Mutations in a minibinder against a methyltransferase

The surface that the binder covers on this methyltransferase is made of β-strands and the loops beside them, and it mixes hydrophobic, polar and charged side chains. The binder is a 78-residue minibinder. All structures and binding effects described here are computed predictions, and none is measured.

Target sequence: MNAQANAGYFDNIYQQPDPFGYATRWYETRKRDILLATLPRTTFARGWELGCSNGEATRGLAARCDYLLATDMSAAAVEQAKQRVGERSNVEILQACHPQQWPVGSFNLIVLSEIGYYLATAELEDLIVRIQNALTADGLLVACHWKHPFEQAQQDGTEVHACIARLLTLPVAYRYDDSDFVLEAWTAQPLSVAQQEGLR

Starting binder sequence: GRQRQRQRDKDGDEVEVTLTFDDDNNLSSWEVELLESASGSASSDDVEVIPVFSTDESVLVRVKTPSGNFLRFEFKKQ

Computed backbone of the complex, before any changes:
Amino acid sequence: MNAQANAGYFDNIYQQPDPFGYATRWYETRKRDILLATLPRTTFARGWELGCSNGEATRGLAARCDYLLATDMSAAAVEQAKQRVGERSNVEILQACHPQQWPVGSFNLIVLSEIGYYLATAELEDLIVRIQNALTADGLLVACHWKHPFEQAQQDGTEVHACIARLLTLPVAYRYDDSDFVLEAWTAQPLSVAQQEGLR
Amino acid sequence: GRQRQRQRDKDGDEVEVTLTFDDDNNLSSWEVELLESASGSASSDDVEVIPVFSTDESVLVRVKTPSGNFLRFEFKKQ
């Protein structure tokens, strides 16, 4: 295999179709299913997927939101996400570079998946502050990051989640942490699912 | 300057969105008005504005009408 031909392969993921079945890999399906299953509400009024990639999670998130905004800096990723999700009146999929292009208003759900480690610490800190200001009083931030180092990363996923935990003033709602990724959520919502349903 | 658009949802609610831009072509305010109510009893206060999103090229405003439908308004920046 030509090493030079593969050097840009992973950097160009959004420029080409999924040539190795990344959209169908069990690892990706499992991670997406865990993320969706952990959400502590059947429906959120306003969701934002910050960094939607090719839209693998976007369809599932759309089913859990009255309104879903999905953004990504990559036009190619956004185009693939639009194809995957199809037209839905409650979903907006947009190319946007954050923080320069930032939505006005508040969200009950913000998903920050697989983008935090591309940011330098100061950029990540600024993003976290802005995310907290974009959450409603009952809002939930869910973050999910690969833990292992790779060439394009400024820091690893564990460092990203440590930074979020340090700056965010919301308590941890739940965490799933395994050998390869960490999924973590924060909210000021005082009641668990069982409490909201009167089970305790 | 001001830009204005109106749309009607499938149930008959008609909504007008007005955007105001400052001298630097930045969005300074928006207004939403219910011009016609499908039920006959809703008012502009019953129109829910979903987050306004501004890019270099456009401003996107989404609204939820009193009938529960979503309308999408896109205004090109000049």
């Amino acid at each position: 295999m030509n090493a030079q031909a593969n050097a840009g392969y992973f950097d160009n993921i959004y420029q080409q179709p999924d040539p190795f079945g990344y959209a169908t890999r069990w690892y990706e399906t499992r991670k997406r299913d865990i993320l969706l299953a952990t959400l502590p509400r059947t429906t959120f009024a306003r969701g934002w997927e910050l960094g939607c990639s090719n839209g693998e999670a976007t369809r599932g998130l759309a089913a859990r939101c009255d309104y879903l905004l999905a953004t990504d800096m990559s036009a190619a990723a956004v185009e693939q996400a639009k194809q995957r999700v199809g037209e839905r009146s409650n979903v907006e999929i947009l190319q946007a570079c954050h923080p320069q292009q930032w939505p006005v208003g508040s969200f009950n759900l913000i998903v920050l998946s697989e983008i935090g480690y591309y940011l330098a610490t100061a950029e990540l800190e600024d993003l976290i502050v802005r995310i907290q200001n974009a959450l409603t009083a009952d809002g939930l931030l869910v973050a999910c990051h690969w833990k292992h180092p790779f060439e394009q990363a400024q820091q690893d996923g564990t460092e990203v989640h440590a930074c979020i935990a340090r700056l965010l003033t919301l308590p941890v709602a739940y965490r799933y942490d395994d050998s390869d990724f960490v999924l973590e959520a924060w909210t000021a919502q005082p009641l668990s699912v069982a409490q909201q349903e009167g089970l305790r | 300057g001001r830009q204005r658009q109106r749309q009607r949802d499938k149930d008959g609610d008609e909504v007008e969105v007005t955007l105001t831009f400052d001298d630097d072509n930045n969005l300074s305010s928006w207004e939403v008005e219910l011009l016609e109510s499908a039920s006959g009893s809703a008012s502009s206060d019953d129109v829910e504005v979903i987050p306004v999103f501004s890019t270099d090229e456009s401003v996107l405003v989404r609204v939820k009408t009193p009938s529960g439908n979503f309308l999408r308004f896109e205004f090109k920046k000049q």

Each trial mutates the parent sequence, meaning the best design so far, and is compared with it. Mutations are always in the binder.

Trial 1. Computationally, the binder carrying Phe53→Lys binds less well than the parent sequence. The mutation replaces an aromatic ring on strand 4 with a flexible, positively charged side chain. Neither version can be placed reliably on the target, so there are no contacts to explain the difference. Phe53 stays.

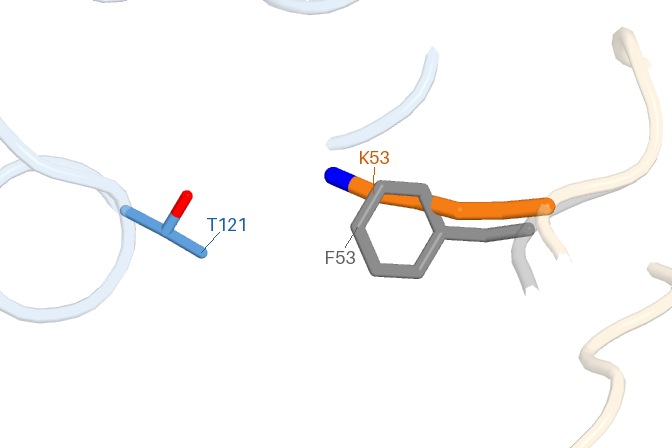
Phe53→Lys near target Thr121, with the two binders superposed, the old side chain in gray, the new one in orange and target residues in blue. In every panel, a dashed line is a polar contact in that particular model; the description keeps to bonds found in a majority of the models.

Trial 2. The mutation is Asp45→Ser, and predicted binding improves. The binder now adopts a well-defined position on the target, although Ser45, in a loop, makes no lasting contact itself. Removing a negative charge or changing the shape of the loop may help indirectly, but the contacts do not show how. Ser45 joins the parent sequence.

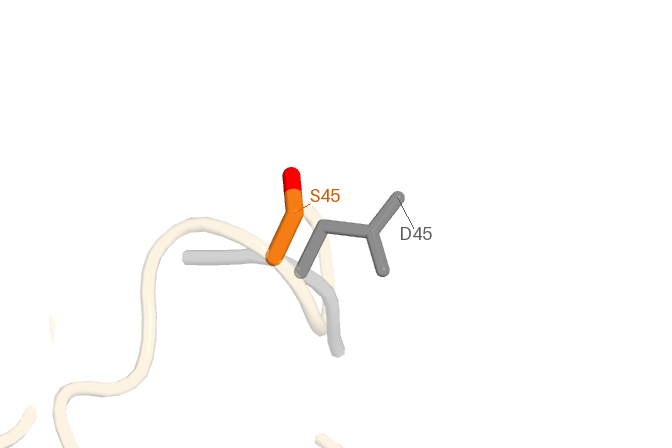
Asp45→Ser in a binder loop, with no target residue near enough to show.

Trial 3. When Ser28→Ala/Arg62→Asn is applied, binding is expected to strengthen. Position 28, on strand 3, has no stable contact with the target before or after. On strand 5, Arg62 lies against target Tyr67, hydrogen-bonds to the backbone of Ser89 and forms a salt bridge with Glu92. The shorter Asn62 gives up those polar links, stays against Tyr67 and forms a hydrogen bond with it. A compact amide plausibly suits the tyrosine, but the two mutations are made together and neither can be credited alone. Both are carried forward.

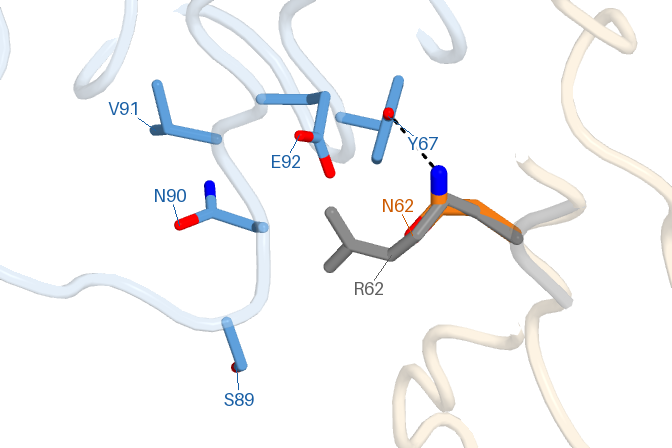
Arg62→Asn with target Tyr67, Ser89, Asn90, Val91 and Glu92.

Trial 4. In the model, the binder carrying Asn62→Met binds far less well than the parent sequence. Asn62 both touches and hydrogen-bonds to target Tyr67, whereas the methionine variant has no dependable placement at all. Length alone is an unlikely cause, since the longer arginine is accommodated here. Arginine and asparagine can both donate hydrogen bonds and methionine cannot, which suggests that the position needs a polar group. Asn62 is retained.

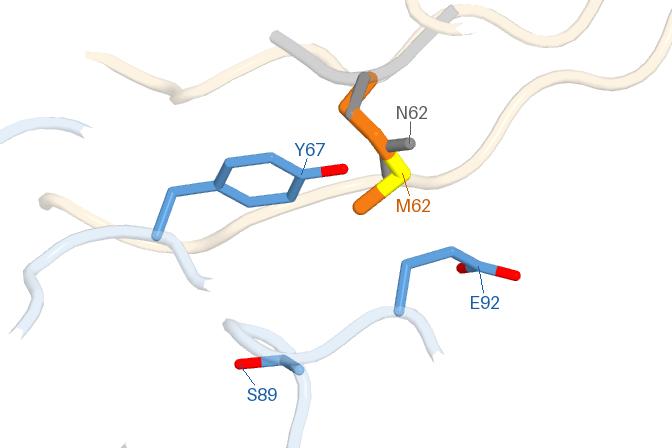
Asn62→Met with target Tyr67, Ser89 and Glu92.

Trial 5. Next is Leu60→Gln, for which predicted binding worsens sharply. Leu60, on strand 5, rests against target Glu92 and Leu94, and with glutamine the model no longer settles on a binding arrangement. Leucine can cover both the target leucine and the aliphatic stem of the glutamate. An amide in the same space would probably lose its water without adequate compensation. The parent sequence keeps Leu60.

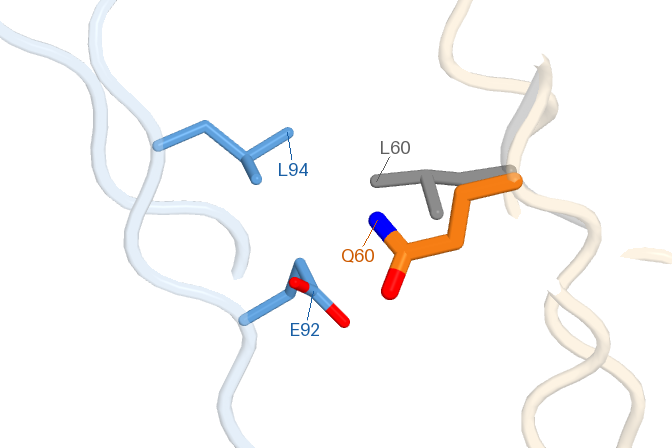
Leu60→Gln with target Glu92 and Leu94, the variant superposed on the parent's position.

Trial 6. With Leu60→His, the hold on the target is predicted to weaken. His60 still touches target Leu94 and exchanges leucine's packing against Glu92 for a hydrogen bond. Elsewhere, binder Arg72 gains a salt bridge with target Glu87 and hydrogen bonds to the backbone of Arg88 and Val91, while binder Trp30 loses target Val104. The added polar contacts evidently do not make up for the lost packing. The ring may preserve some of leucine's role, which would account for a smaller penalty than with glutamine. Leu60 remains.

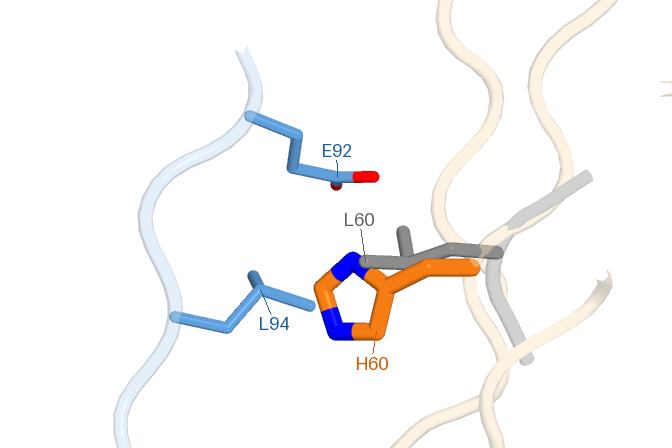
Leu60→His with target Glu92 and Leu94.

Trial 7. Computationally, the binder carrying Pro51→Met compares favorably with the parent sequence. Pro51, on strand 4, touches target Arg46, Gly105, Ser106 and Phe107. Met51 instead reaches Leu69 and Pro103, and binder Phe53 loses its contact with target His98. The long, flexible, nonpolar side chain appears to suit this hydrophobic spot. Replacing proline also restores a backbone NH, which may make the strand more regular. Met51 is adopted.

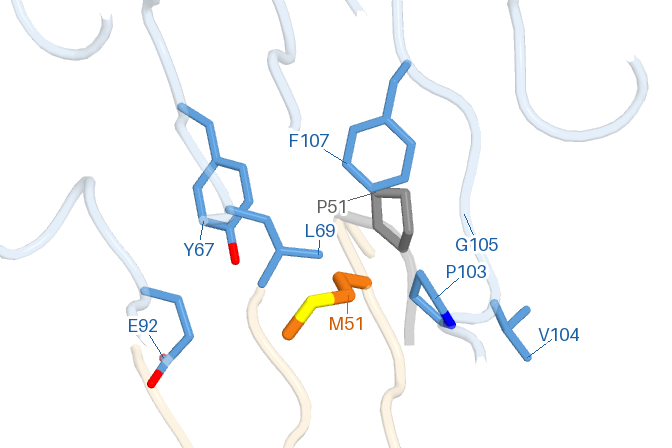
Pro51→Met with target Tyr67, Leu69, Glu92, Pro103, Val104, Gly105 and Phe107.

Trial 8. For Ala42→Gly, predicted binding holds at about the same level. This loop position makes no persistent contact with the target as either residue, so removing a methyl group leaves the interface with little to gain or lose. The parent sequence keeps Ala42.

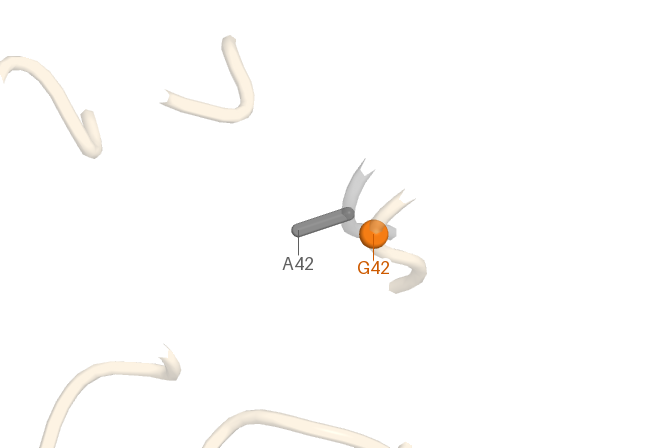
Ala42→Gly in a binder loop, with no target residue within drawing range.

Trial 9. When Glu48→Gln is applied, binding is expected to persist essentially unchanged. Glu48, on strand 4, forms a salt bridge with target Arg46, and Gln48 replaces it with a hydrogen bond to the same residue. A neutral acceptor of similar shape seems to serve the arginine about as well as a carboxylate does. With no gain from the exchange, Glu48 stays.

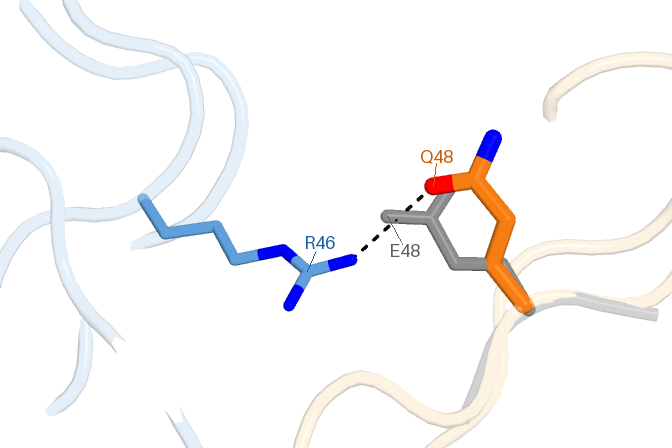
Glu48→Gln with target Arg46.

Trial 10. The binder carrying Arg72→Glu is computed to bind much less well than the parent sequence. Arg72, on strand 6, lies along target Glu92 and forms a salt bridge with it. After the charge reversal, the binder's position on the target becomes uncertain. The likely reason is that an attractive pair is replaced by two carboxylates that repel each other. Arg72 is retained.

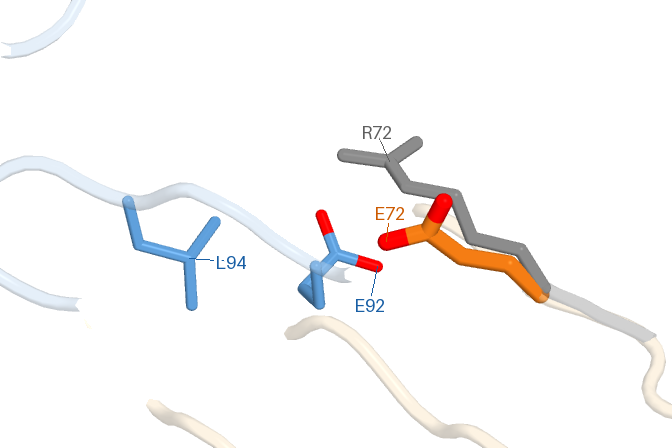
Arg72→Glu with target Glu92 and Leu94, the variant overlaid on the parent's position.

Trial 11. Here the mutation is Val52→Leu, and predicted binding worsens. The backbone hydrogen bond between this strand 4 position and target Val104 survives, and Leu52 adds side-chain contact with that valine. Its neighbors shift, however: binder Met51 leaves target Pro103 and picks up Tyr67 and Glu92, and the backbone of binder Ile50 gains a hydrogen bond to target Arg46. Valine, being β-branched, favors strand geometry more than leucine does and may hold Met51 in a better position. Val52 remains.

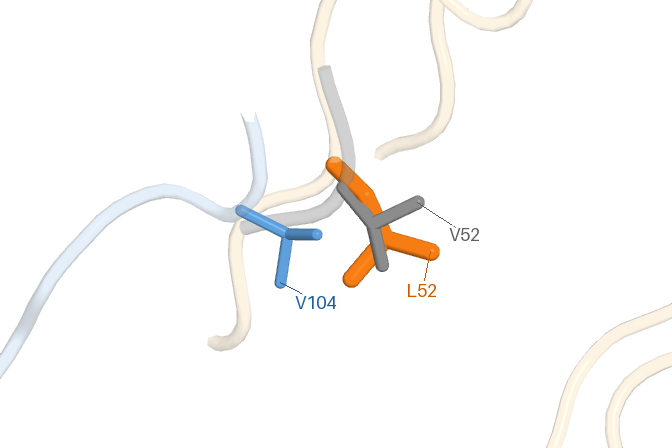
Val52→Leu with target Val104.

Trial 12. When Glu48→Lys is applied, modelled binding weakens greatly. The salt bridge with target Arg46 disappears, and Lys48 finds no steady partner. Binder Met51 moves off target Leu69 and Pro103 toward Tyr67 and Glu92, binder Phe70 loses target Asp66, and the Ile50 backbone again bonds to Arg46. Since neutral glutamine is tolerated at position 48, losing the negative charge is probably not the problem. More likely, lysine repels the arginine and cannot accept a hydrogen bond from it. The parent sequence keeps Glu48.

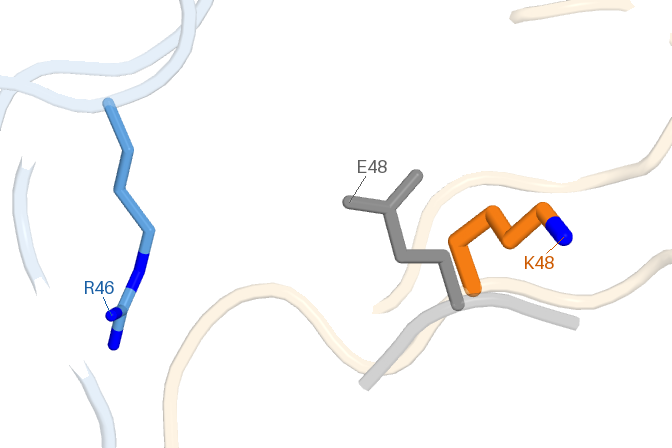
Glu48→Lys with target Arg46.

Trial 13. Computationally, the binder carrying Glu31→Asp binds better than the parent sequence. The mutation shortens a side chain on strand 3 without changing its charge, and neither residue stays in contact with the target. The difference at the interface is that binder Met51 now also reaches target Leu94. That extra hydrophobic packing may underlie the gain, although the contacts do not explain how position 31 brings it about. Asp31 is carried forward.

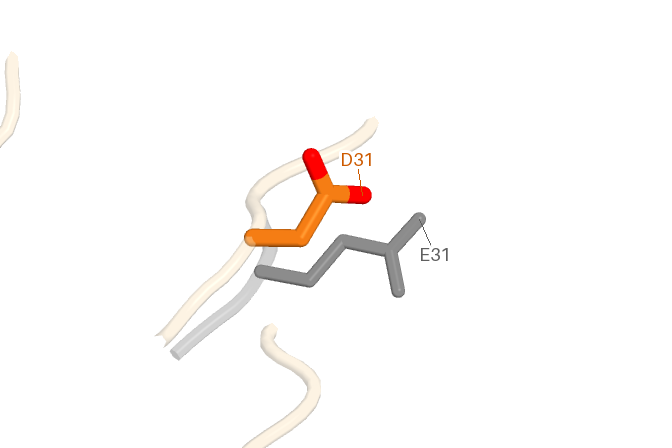
Glu31→Asp on binder strand 3, with no target residue close enough to appear.

Trial 14. For the pair Met51→Ile/Val52→Ser, predicted binding falls steeply. Met51 spans target Leu69, Leu94 and Pro103, while Ile51 reaches none of them and touches Phe107 instead. Ser52 keeps the backbone hydrogen bond to target Val104. Binder Trp30 loses Val104, and binder Asn62 no longer rests against target Tyr67. Isoleucine may lack methionine's reach, and serine may support the strand less well than valine, but this trial cannot separate the two effects. Neither mutation is kept.

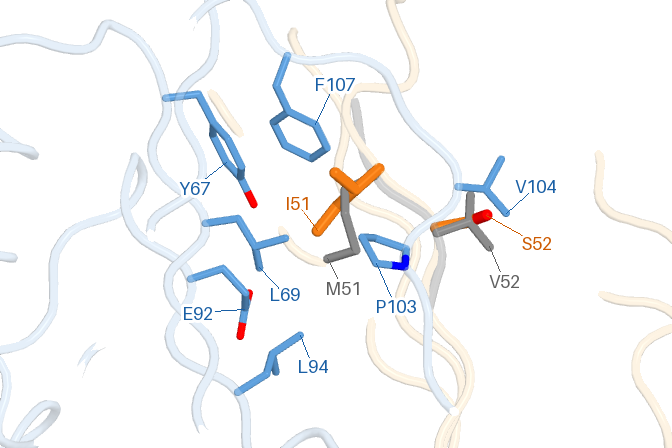
Met51→Ile/Val52→Ser with target Tyr67, Leu69, Glu92, Leu94, Pro103, Val104 and Phe107.

Trial 15. When Glu48→Arg/Phe53→Val is applied, binding is expected to weaken severely. In the parent sequence, Glu48 pairs with target Arg46, and the ring of Phe53 lies against target Leu94, Ala96, Gln101, Trp102 and Pro103. The double mutant has no trustworthy binding position. Arg48 would bring a positive charge toward Arg46, as lysine does, and valine is probably too small to cover the surface under the ring. Either could contribute, and neither is tested alone. The parent sequence is unchanged.

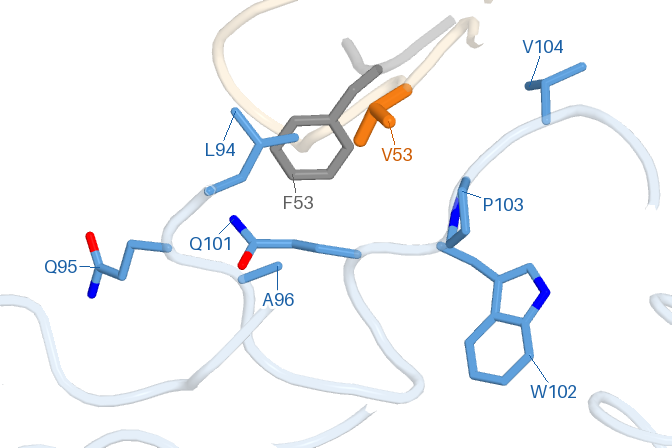
Phe53→Val with target Leu94, Gln95, Ala96, Gln101, Trp102, Pro103 and Val104.

The best design overall is the one from trial 13, which carries Ser28→Ala/Glu31→Asp/Asp45→Ser/Pro51→Met/Arg62→Asn. It is predicted to bind far better than the starting binder, and its interface is modelled with confidence.

Final binder sequence: GRQRQRQRDKDGDEVEVTLTFDDDNNLASWDVELLESASGSASSSDVEVIMVFSTDESVLVNVKTPSGNFLRFEFKKQ

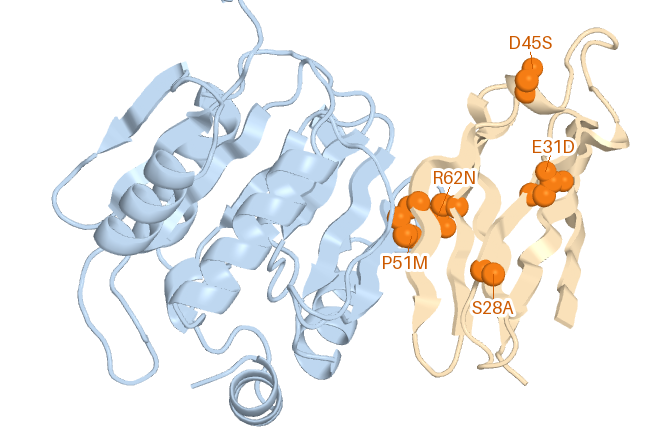
The whole final complex, with the target in pale blue, the binder in pale orange and the side chains that differ from the start as orange spheres.

For this target, the predictions favor a hydrophobic center supplied by binder strands 4 and 5. That means a long, flexible methionine at 51 for target Leu69, Leu94 and Pro103, an aromatic ring at 53 for Leu94, Ala96 and Gln101 to Pro103, and leucine at 60 for Glu92 and Leu94. Valine is preferred at 52, whose backbone bonds to target Val104. Binder Trp30 on target Val104, Ile50 on Arg46 and Tyr67, and Phe70 on Asp66, Tyr67 and Asn90 extend the packing, though alternatives to these are untested.

Around that center, the predictions favor matched polar groups: glutamate or glutamine at binder position 48 for target Arg46, arginine at 72 for Glu92, and asparagine at 62, which in the final design hydrogen-bonds to both Tyr67 and Glu92. They disfavor a positive charge at 48, a negative charge at 72, methionine at 62, polar residues at 60, leucine at 52 and lysine at 53. Small changes outside the interface, as at 31 and 45, can also improve predicted binding, while added contacts do not guarantee a gain when they come at the expense of existing hydrophobic packing.